# Minibinder replacements against a glycerol dehydratase-reactivating factor subunit

The target was the probable glycerol dehydratase-reactivating factor small subunit from Citrobacter freundii.

Target sequence: MSLSSPGVHLFYHSRWQGTRVLDELCWGLEEQGVPCRAICCDDHDCALALGKLAAKSSTLRVGLGLNATGDIALTHAQLPEDRALVCGHTRAGTAQIRTLGANAGQLVKVLPFSEIK

Starting binder sequence: SRKEVERRVKQIMKDMKEINKKVDAGEVTKKVIKKIERLIEDIEEFLKENEHEMIRNVSYVFAQKRIEKLESYGPEYAKVVKKLKKLKKALN

Backbone model:
């Protein structure tokens, strides 16, 4: 099993476990050829904080956070802690959530990868 | 107009992608340097006219990564690195 495959990590509040919201985000990324790894994390109330943890855990250095209230944040490990690449909310509906995932995948392709010698 | 903004966003991101491929491969020609300088101007002009958080933040990451990579190649790119540092500071 390749647990070290490059991918965008999605840290999400447990209320979203097994929901279509998670599926649509990951499917959006997968449509762009970018693997998504969803990890349940209840440690933070702020979507941006969850996204930053996700980004720091990913070799692609890009992460998504989804908090209890449905806020979604896409960020990068090298952005200042209070900044996101894109924000969204689950109330926008599944089509917009899918689009957010696809846009995240396109942004990953624009940003340079971390160097490994 | 909304369509014009979208066109400029797509062009900025396309230019970033092209520059990233060349710089990451070590192919930092005079042409690539000119493309970086033009892209910096395009980003600054775009953000002067539009409040666009995605482009602002993507450009911040782009600048940081290009600074790191170009500096790793040596001091011969100091002029364009200085311009990238000015851009990053303006986007902070």

All structures, and all gains, losses and ties in binding, were computed rather than measured.

## 1. K22Y

With K22Y, predicted binding stayed where it was in the reference, the best design so far, which here was the starting binder. Neither lysine nor tyrosine at this helix 1 position kept contact with the target, which probably explained the tie. The replacement was not kept.

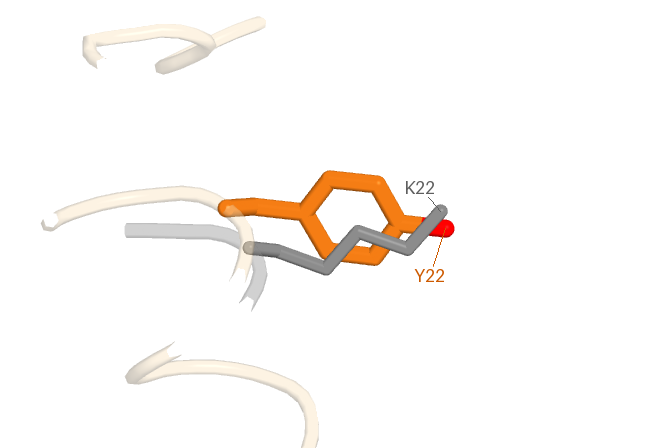
Binder K22Y, with the old side chain gray and the new one orange; target residues, blue in close-ups, were too distant to draw. Throughout, dashed lines are the polar contacts of just the one model drawn; the description keeps to bonds found in a majority of the models.

## 2. R66Y

R66Y amounted to a neutral replacement for predicted binding and was set aside. On binder helix 3, tyrosine rested against target loop residue P112, as arginine had. Next to it, binder K65 traded its hydrogen bond to target Q78 for bonds to the backbone of target F113 and S114, apparently an even exchange.

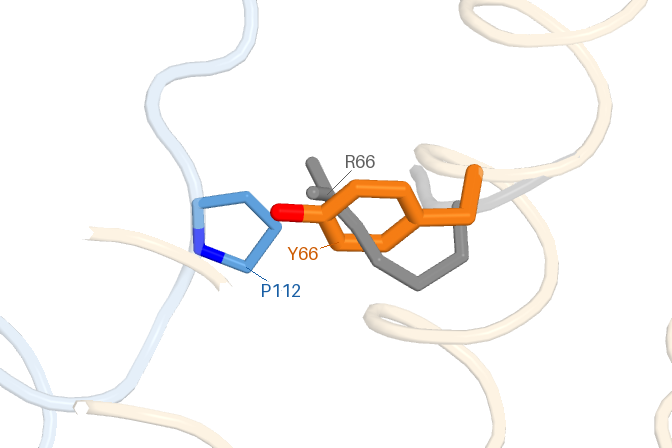
Binder R66Y beside target P112.

## 3. Q64N

As for Q64N, the binder was predicted to bind slightly better. Glutamine on helix 3 had only grazed target loop residue Q78, whereas asparagine hydrogen-bonded to it. The shorter side chain may have placed its amide better, although binder K65 lost its own bond to the same partner. This design became the reference.

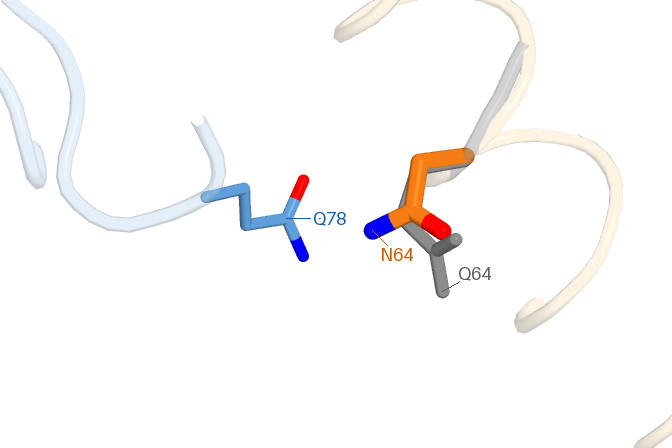
Binder Q64N beside target Q78.

## 4. K22Y/D24E/K48R/N64H

Given K22Y/D24E/K48R/N64H, the binder was expected to bind about as strongly as the reference, which stayed in place. Binder positions 22 and 48 had no lasting target contact, and the longer E24 reached target P112. Binder H64 lay against target Q78 without asparagine's hydrogen bond, and binder E68 also lost its bond there. New bonds from binder K65 to target S114 and the P112 backbone may have compensated.

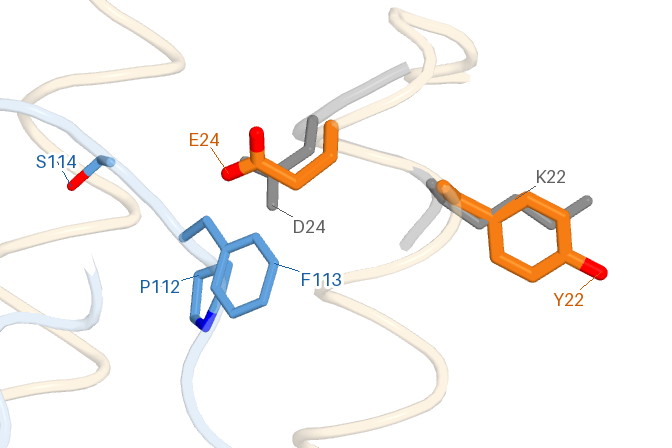
Binder D24E and K22Y with target P112, F113 and S114.

## 5. N92W

Relative to the reference, N92W made a poorer predicted binder and was dropped. The binder's terminal asparagine had brushed target P80 and R83, and tryptophan settled against that proline. However, the pose shifted: binder M13 moved from target L107 and V110 to P112 and F113, and binder N20 came off target P112. Accommodating the large ring seemed to cost helix 1 more than it gained at the terminus.

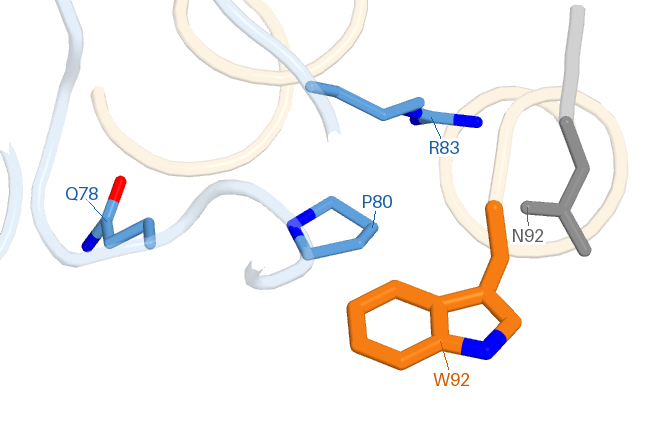
Binder N92W with target Q78, P80 and R83.

## 6. V61I

V61I came out weaker than the reference in predicted binding, so valine stayed. On helix 3, it sat against target H76, L79 and L111. Isoleucine kept those partners and added target L85, but binder M13, N20 and Y60 lost contact with target L107, P112 and L79, respectively. The site may have been snug enough that an extra carbon disturbed the surrounding fit.

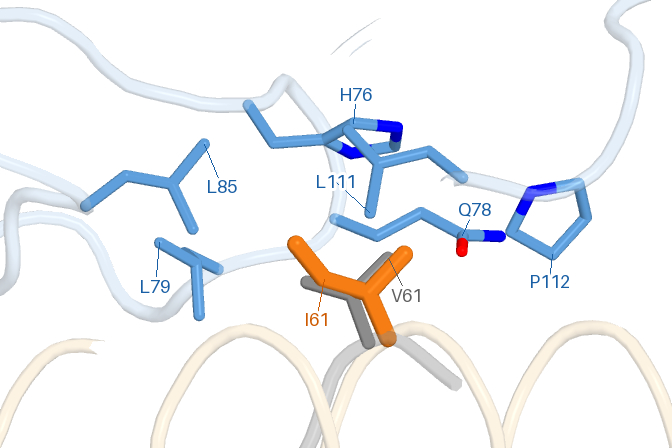
Binder V61I among target H76, L79, L85 and L111.

## 7. K3R/K10R/D24E/H52N

When it came to K3R/K10R/D24E/H52N, predicted binding got worse, and none was kept. Of the new residues, only E24 engaged the target, at P112. Binder M54 left target L107 and binder N64 lost its hydrogen bond to target Q78. These losses may have outweighed new bonds from binder K65, but no single replacement could be blamed.

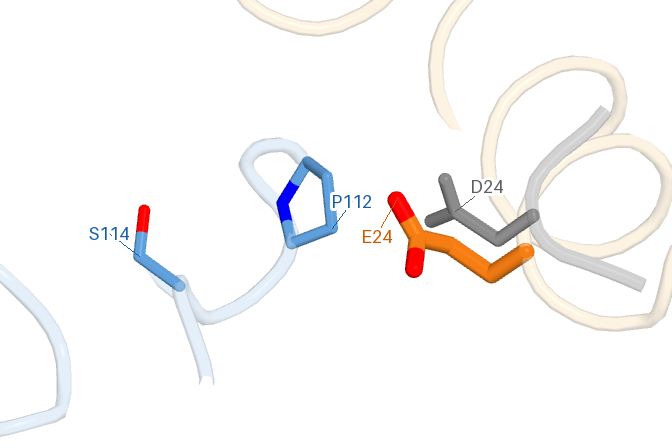
Binder D24E with target P112 and S114.

## 8. M16W/Y60D/N64Y/K65L

M16W/Y60D/N64Y/K65L was a predicted downgrade and was discarded. Binder D60 gained a salt bridge to target R83 but lost tyrosine's contact with target P80. Binder Y64 hydrogen-bonded to target Q78, while L65 fell out of contact. The pose shifted: binder W16 only skimmed target V110, and binder M13 and N20 lost their hold on it. The new charge pairing apparently could not offset this loosening of helix 1.

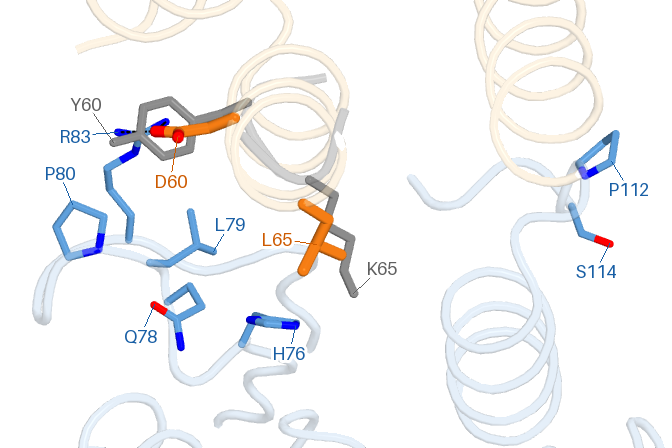
Binder Y60D and K65L with target Q78, L79, P80 and R83.

## 9. V61T

As for V61T, the binder ended up far worse in predicted binding, and valine was retained. Threonine is about valine's size but swaps a methyl for a hydroxyl. Burying that polar group against target L79 and L111 was plausibly costly, although the complex was too uncertain to show new contacts.

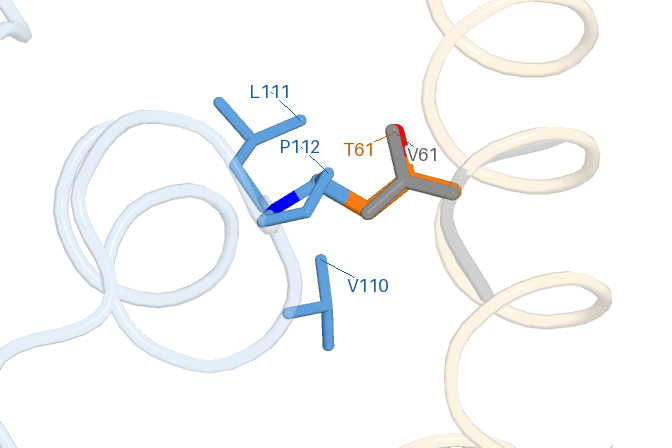
Binder V61T with target V110, L111 and P112, the old binder superimposed on the new pose.

## 10. M16F/N20I/M54L/Y60I

Once given M16F/N20I/M54L/Y60I, the binder was expected to bind far less strongly, and the reference stood. Previously, binder M16 had touched target V110, binder M54 target L107, and binder Y60 target L79 and P80. Isoleucine's side chain could not reproduce the hydrogen bond from binder N20 to the target V110 backbone. That was only one possible cause, since the new binder could not be placed reliably.

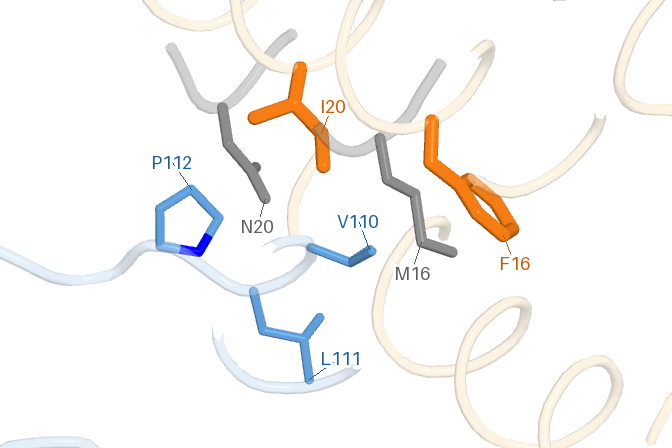
Binder N20I and M16F with target V110, L111 and P112.

## 11. Y60M/V61I/K65L/E68T

Relative to the reference, Y60M/V61I/K65L/E68T gave a far poorer predicted binder and was rejected. No dependable binding arrangement emerged. The set included V61I, already unfavorable alone, and removed both the ring facing target L79 and P80 and the long charged side chains beside target Q78. Together these changes may have spoiled the fit of helix 3.

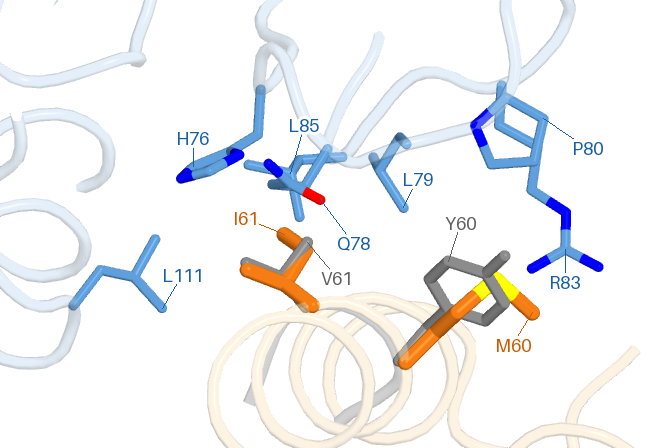
Binder V61I and Y60M with target H76, L79, P80 and L111.

## 12. Y60W

Against the reference, Y60W was weaker in modelled binding and was not adopted. Tryptophan covered target L79 and P80 as tyrosine had, but binder N64 and E68 both lost their hydrogen bonds to target Q78. The larger ring may have nudged helix 3 out of position for those bonds, despite some new nonpolar contacts elsewhere.

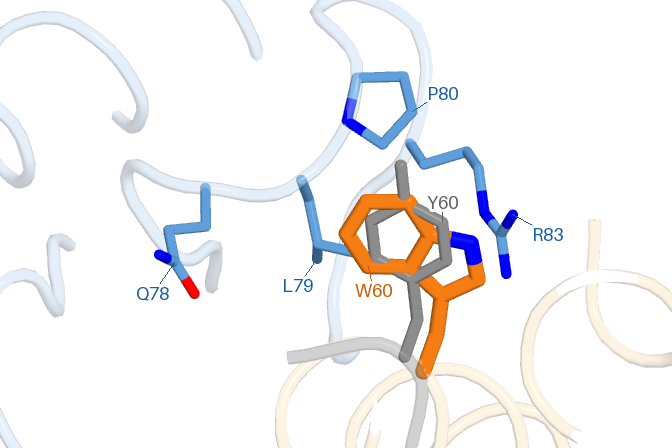
Binder Y60W with target Q78, L79, P80 and R83.

## 13. M13L/K17Q/D24E/N64H

With M13L/K17Q/D24E/N64H, predicted binding stayed about level, leaving the reference unchanged. Binder L13 preserved methionine's nonpolar contacts with target L107 and V110. Binder Q17 remained marginal and E24 had no regular partner. Binder H64 again met target Q78 without a hydrogen bond, a loss perhaps balanced by binder V61 and K65 reaching target F113.

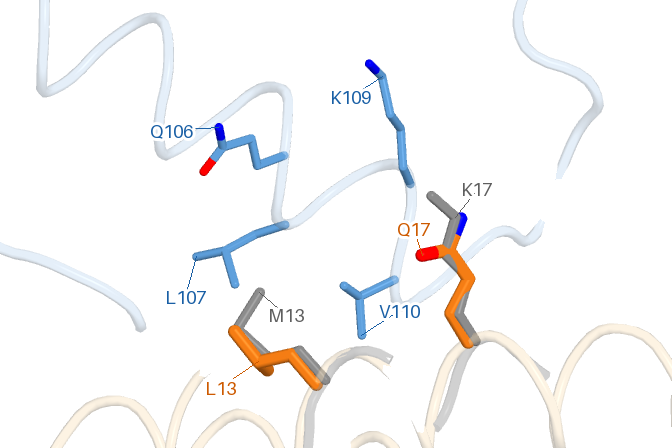
Binder M13L and K17Q with target Q106, L107, K109 and V110.

## 14. D24S/N57W/V58M/K69V

D24S/N57W/V58M/K69V amounted to a large predicted downgrade and was dropped. Binder N57 on helix 3 had nestled among target L79, R83 and L85, hydrogen-bonding to R83 and the A84 backbone. Tryptophan probably could not fit there or supply both bonds, and V58M added bulk next door. Without a trustworthy model of the complex, the cause remained unresolved.

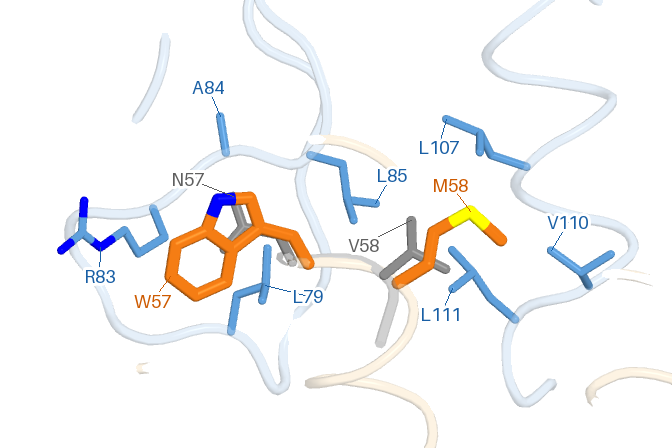
Binder N57W and V58M with target L79, R83, A84, L85 and L107.

## 15. D24E/F62W/K65G/R66I

As for D24E/F62W/K65G/R66I, the binder ended up with better predicted binding, and this design became the reference. Binder F62 had only grazed target L111, whereas W62 lay against target P112, a favorable pairing of aromatic ring and proline. Binder E24 and I66, along with the unchanged N20 and K69, gathered around target F113.

Glycine at binder position 65 gave up most of lysine's contact with target Q78 but may have made room for the target's P112–F113 loop. Better burial of that nonpolar loop was a likely reason for the gain, though no replacement was tested alone.

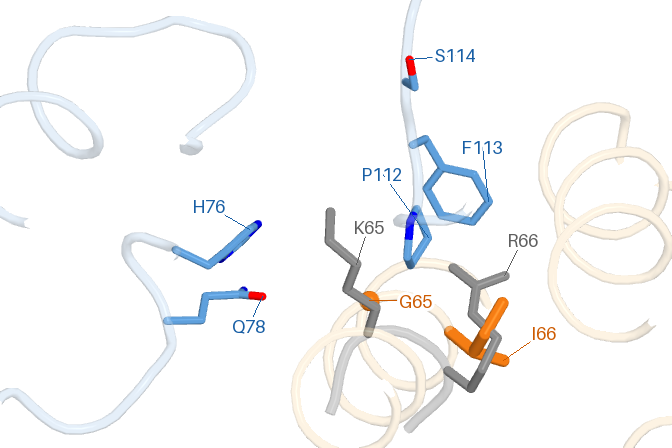
Binder K65G and R66I with target Q78, P112 and F113.

## 16. K17Y/V23P/Y60L/V61Q

Carrying K17Y/V23P/Y60L/V61Q, the binder was expected to bind far less strongly, and the design was discarded. Binder Y17 added contact with target K109, but P23 lost valine's contact with target F113, and binder L60 did not reach target P80. Binder Q61 hydrogen-bonded to target Q78 while placing a polar group in a largely nonpolar site. Proline may also have distorted helix 1, where N20 switched its backbone partner from target V110 to K109.

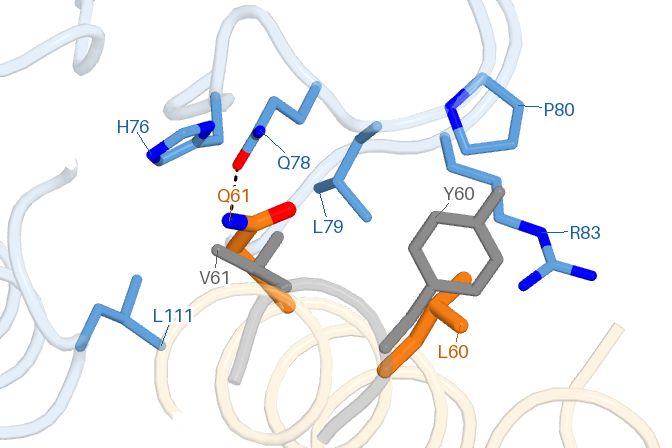
Binder V61Q and Y60L with target H76, Q78, L79, P80 and L111.

## 17. K17A/N20W/N57W/Y60H

Relative to the reference, K17A/N20W/N57W/Y60H made a far poorer predicted binder and was not kept. The binder took a different pose, with W57 against a broad patch including target L79, L85, L107 and F113, and binder H60 away from target L79 and P80. Both asparagines' hydrogen bonds to the target backbone were gone, suggesting that they had helped set the orientation in a way nonpolar bulk could not.

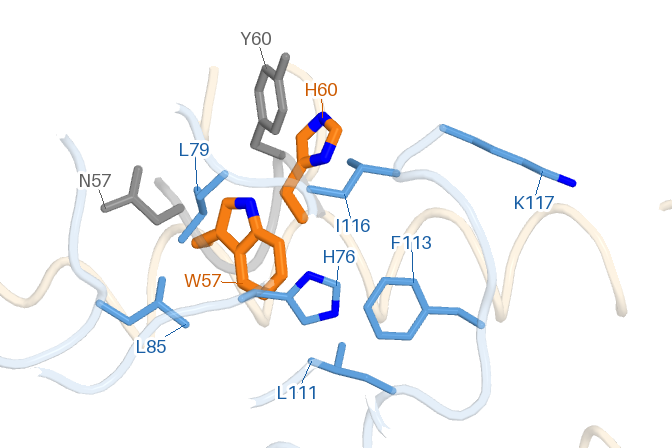
Binder N57W and Y60H with target L79, L85, F113, I116 and K117.

## 18. K17Q

K17Q was weaker than the reference in computed binding, so lysine stayed on helix 1. Glutamine kept the contact with target V110 and added a hydrogen bond to the target K109 backbone. However, binder N20 and I66 both came away from target F113, and binder E24 sat near the like-charged target E115. Those costs probably exceeded the value of the new bond.

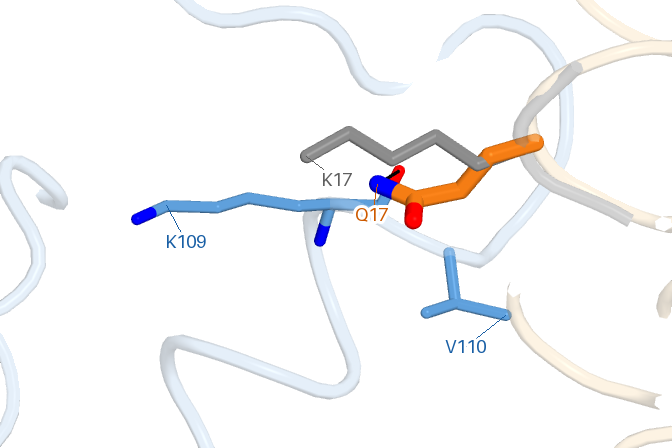
Binder K17Q with target K109 and V110.

## 19. N64H

When it came to N64H alone, predicted binding got better, and the replacement was kept. Like asparagine, histidine both touched and hydrogen-bonded to target Q78, while binder E68 lost its bond there, so the contacts did not explain the gain. In designs 4 and 13, H64 had lacked its hydrogen bond, suggesting that its value depended on the surrounding residues.

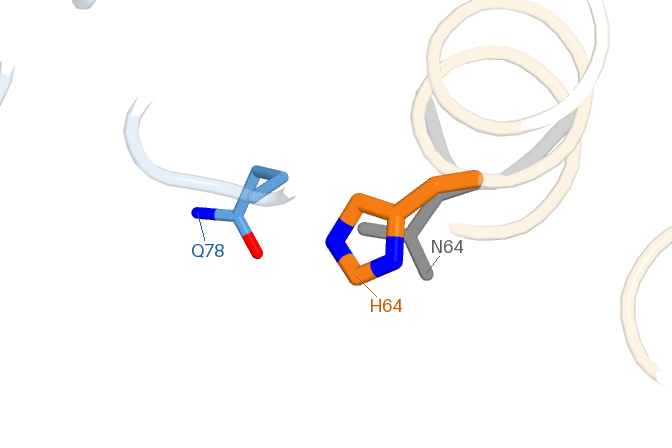
Binder N64H beside target Q78.

## The resulting binder

Design 19 was the best overall, with far better predicted binding than the start and a confidently modelled interface. It carried D24E/F62W/Q64H/K65G/R66I, position 64 having passed through asparagine.

Final binder sequence: SRKEVERRVKQIMKDMKEINKKVEAGEVTKKVIKKIERLIEDIEEFLKENEHEMIRNVSYVWAHGIIEKLESYGPEYAKVVKKLKKLKKALN

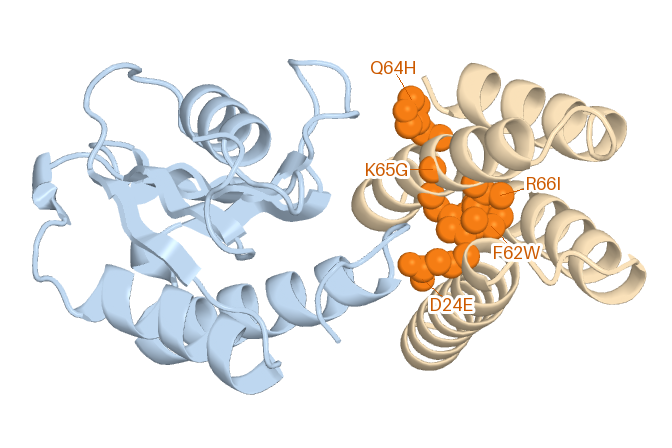
The final complex, with the target pale blue, the binder pale orange and side chains differing from the start as orange spheres.

## What the target wanted from a binder

The predictions favored a closely fitted helix 3, with V61 against target H76, L79 and L111, binder Y60 over target L79 and P80, and binder M54 against target V86 and L107. They also favored keeping binder N20 and N57, whose small amides bonded to the backbone of target V110 and A84, although these asparagines were only replaced in combinations. Binder position 64 did best with histidine hydrogen-bonded to target Q78.

Along the target's V110–F113 stretch, the predictions favored nonpolar cover, which the carbon stems of charged residues could also provide. Binder M13, M16 and K17 covered target V110, and leucine appeared tolerable at 13. Binder V23, E24, W62, I66 and K69 surrounded target P112 and F113, with a small G65 alongside.

The predictions disfavored a larger or polar residue at binder position 61, tryptophan at 60 or 92, and glutamine alone at 17. Every combination that replaced binder N20, N57 or Y60 also fared worse. An added contact was generally not worth shifting the pose or loosening the hold on target V110 and F113.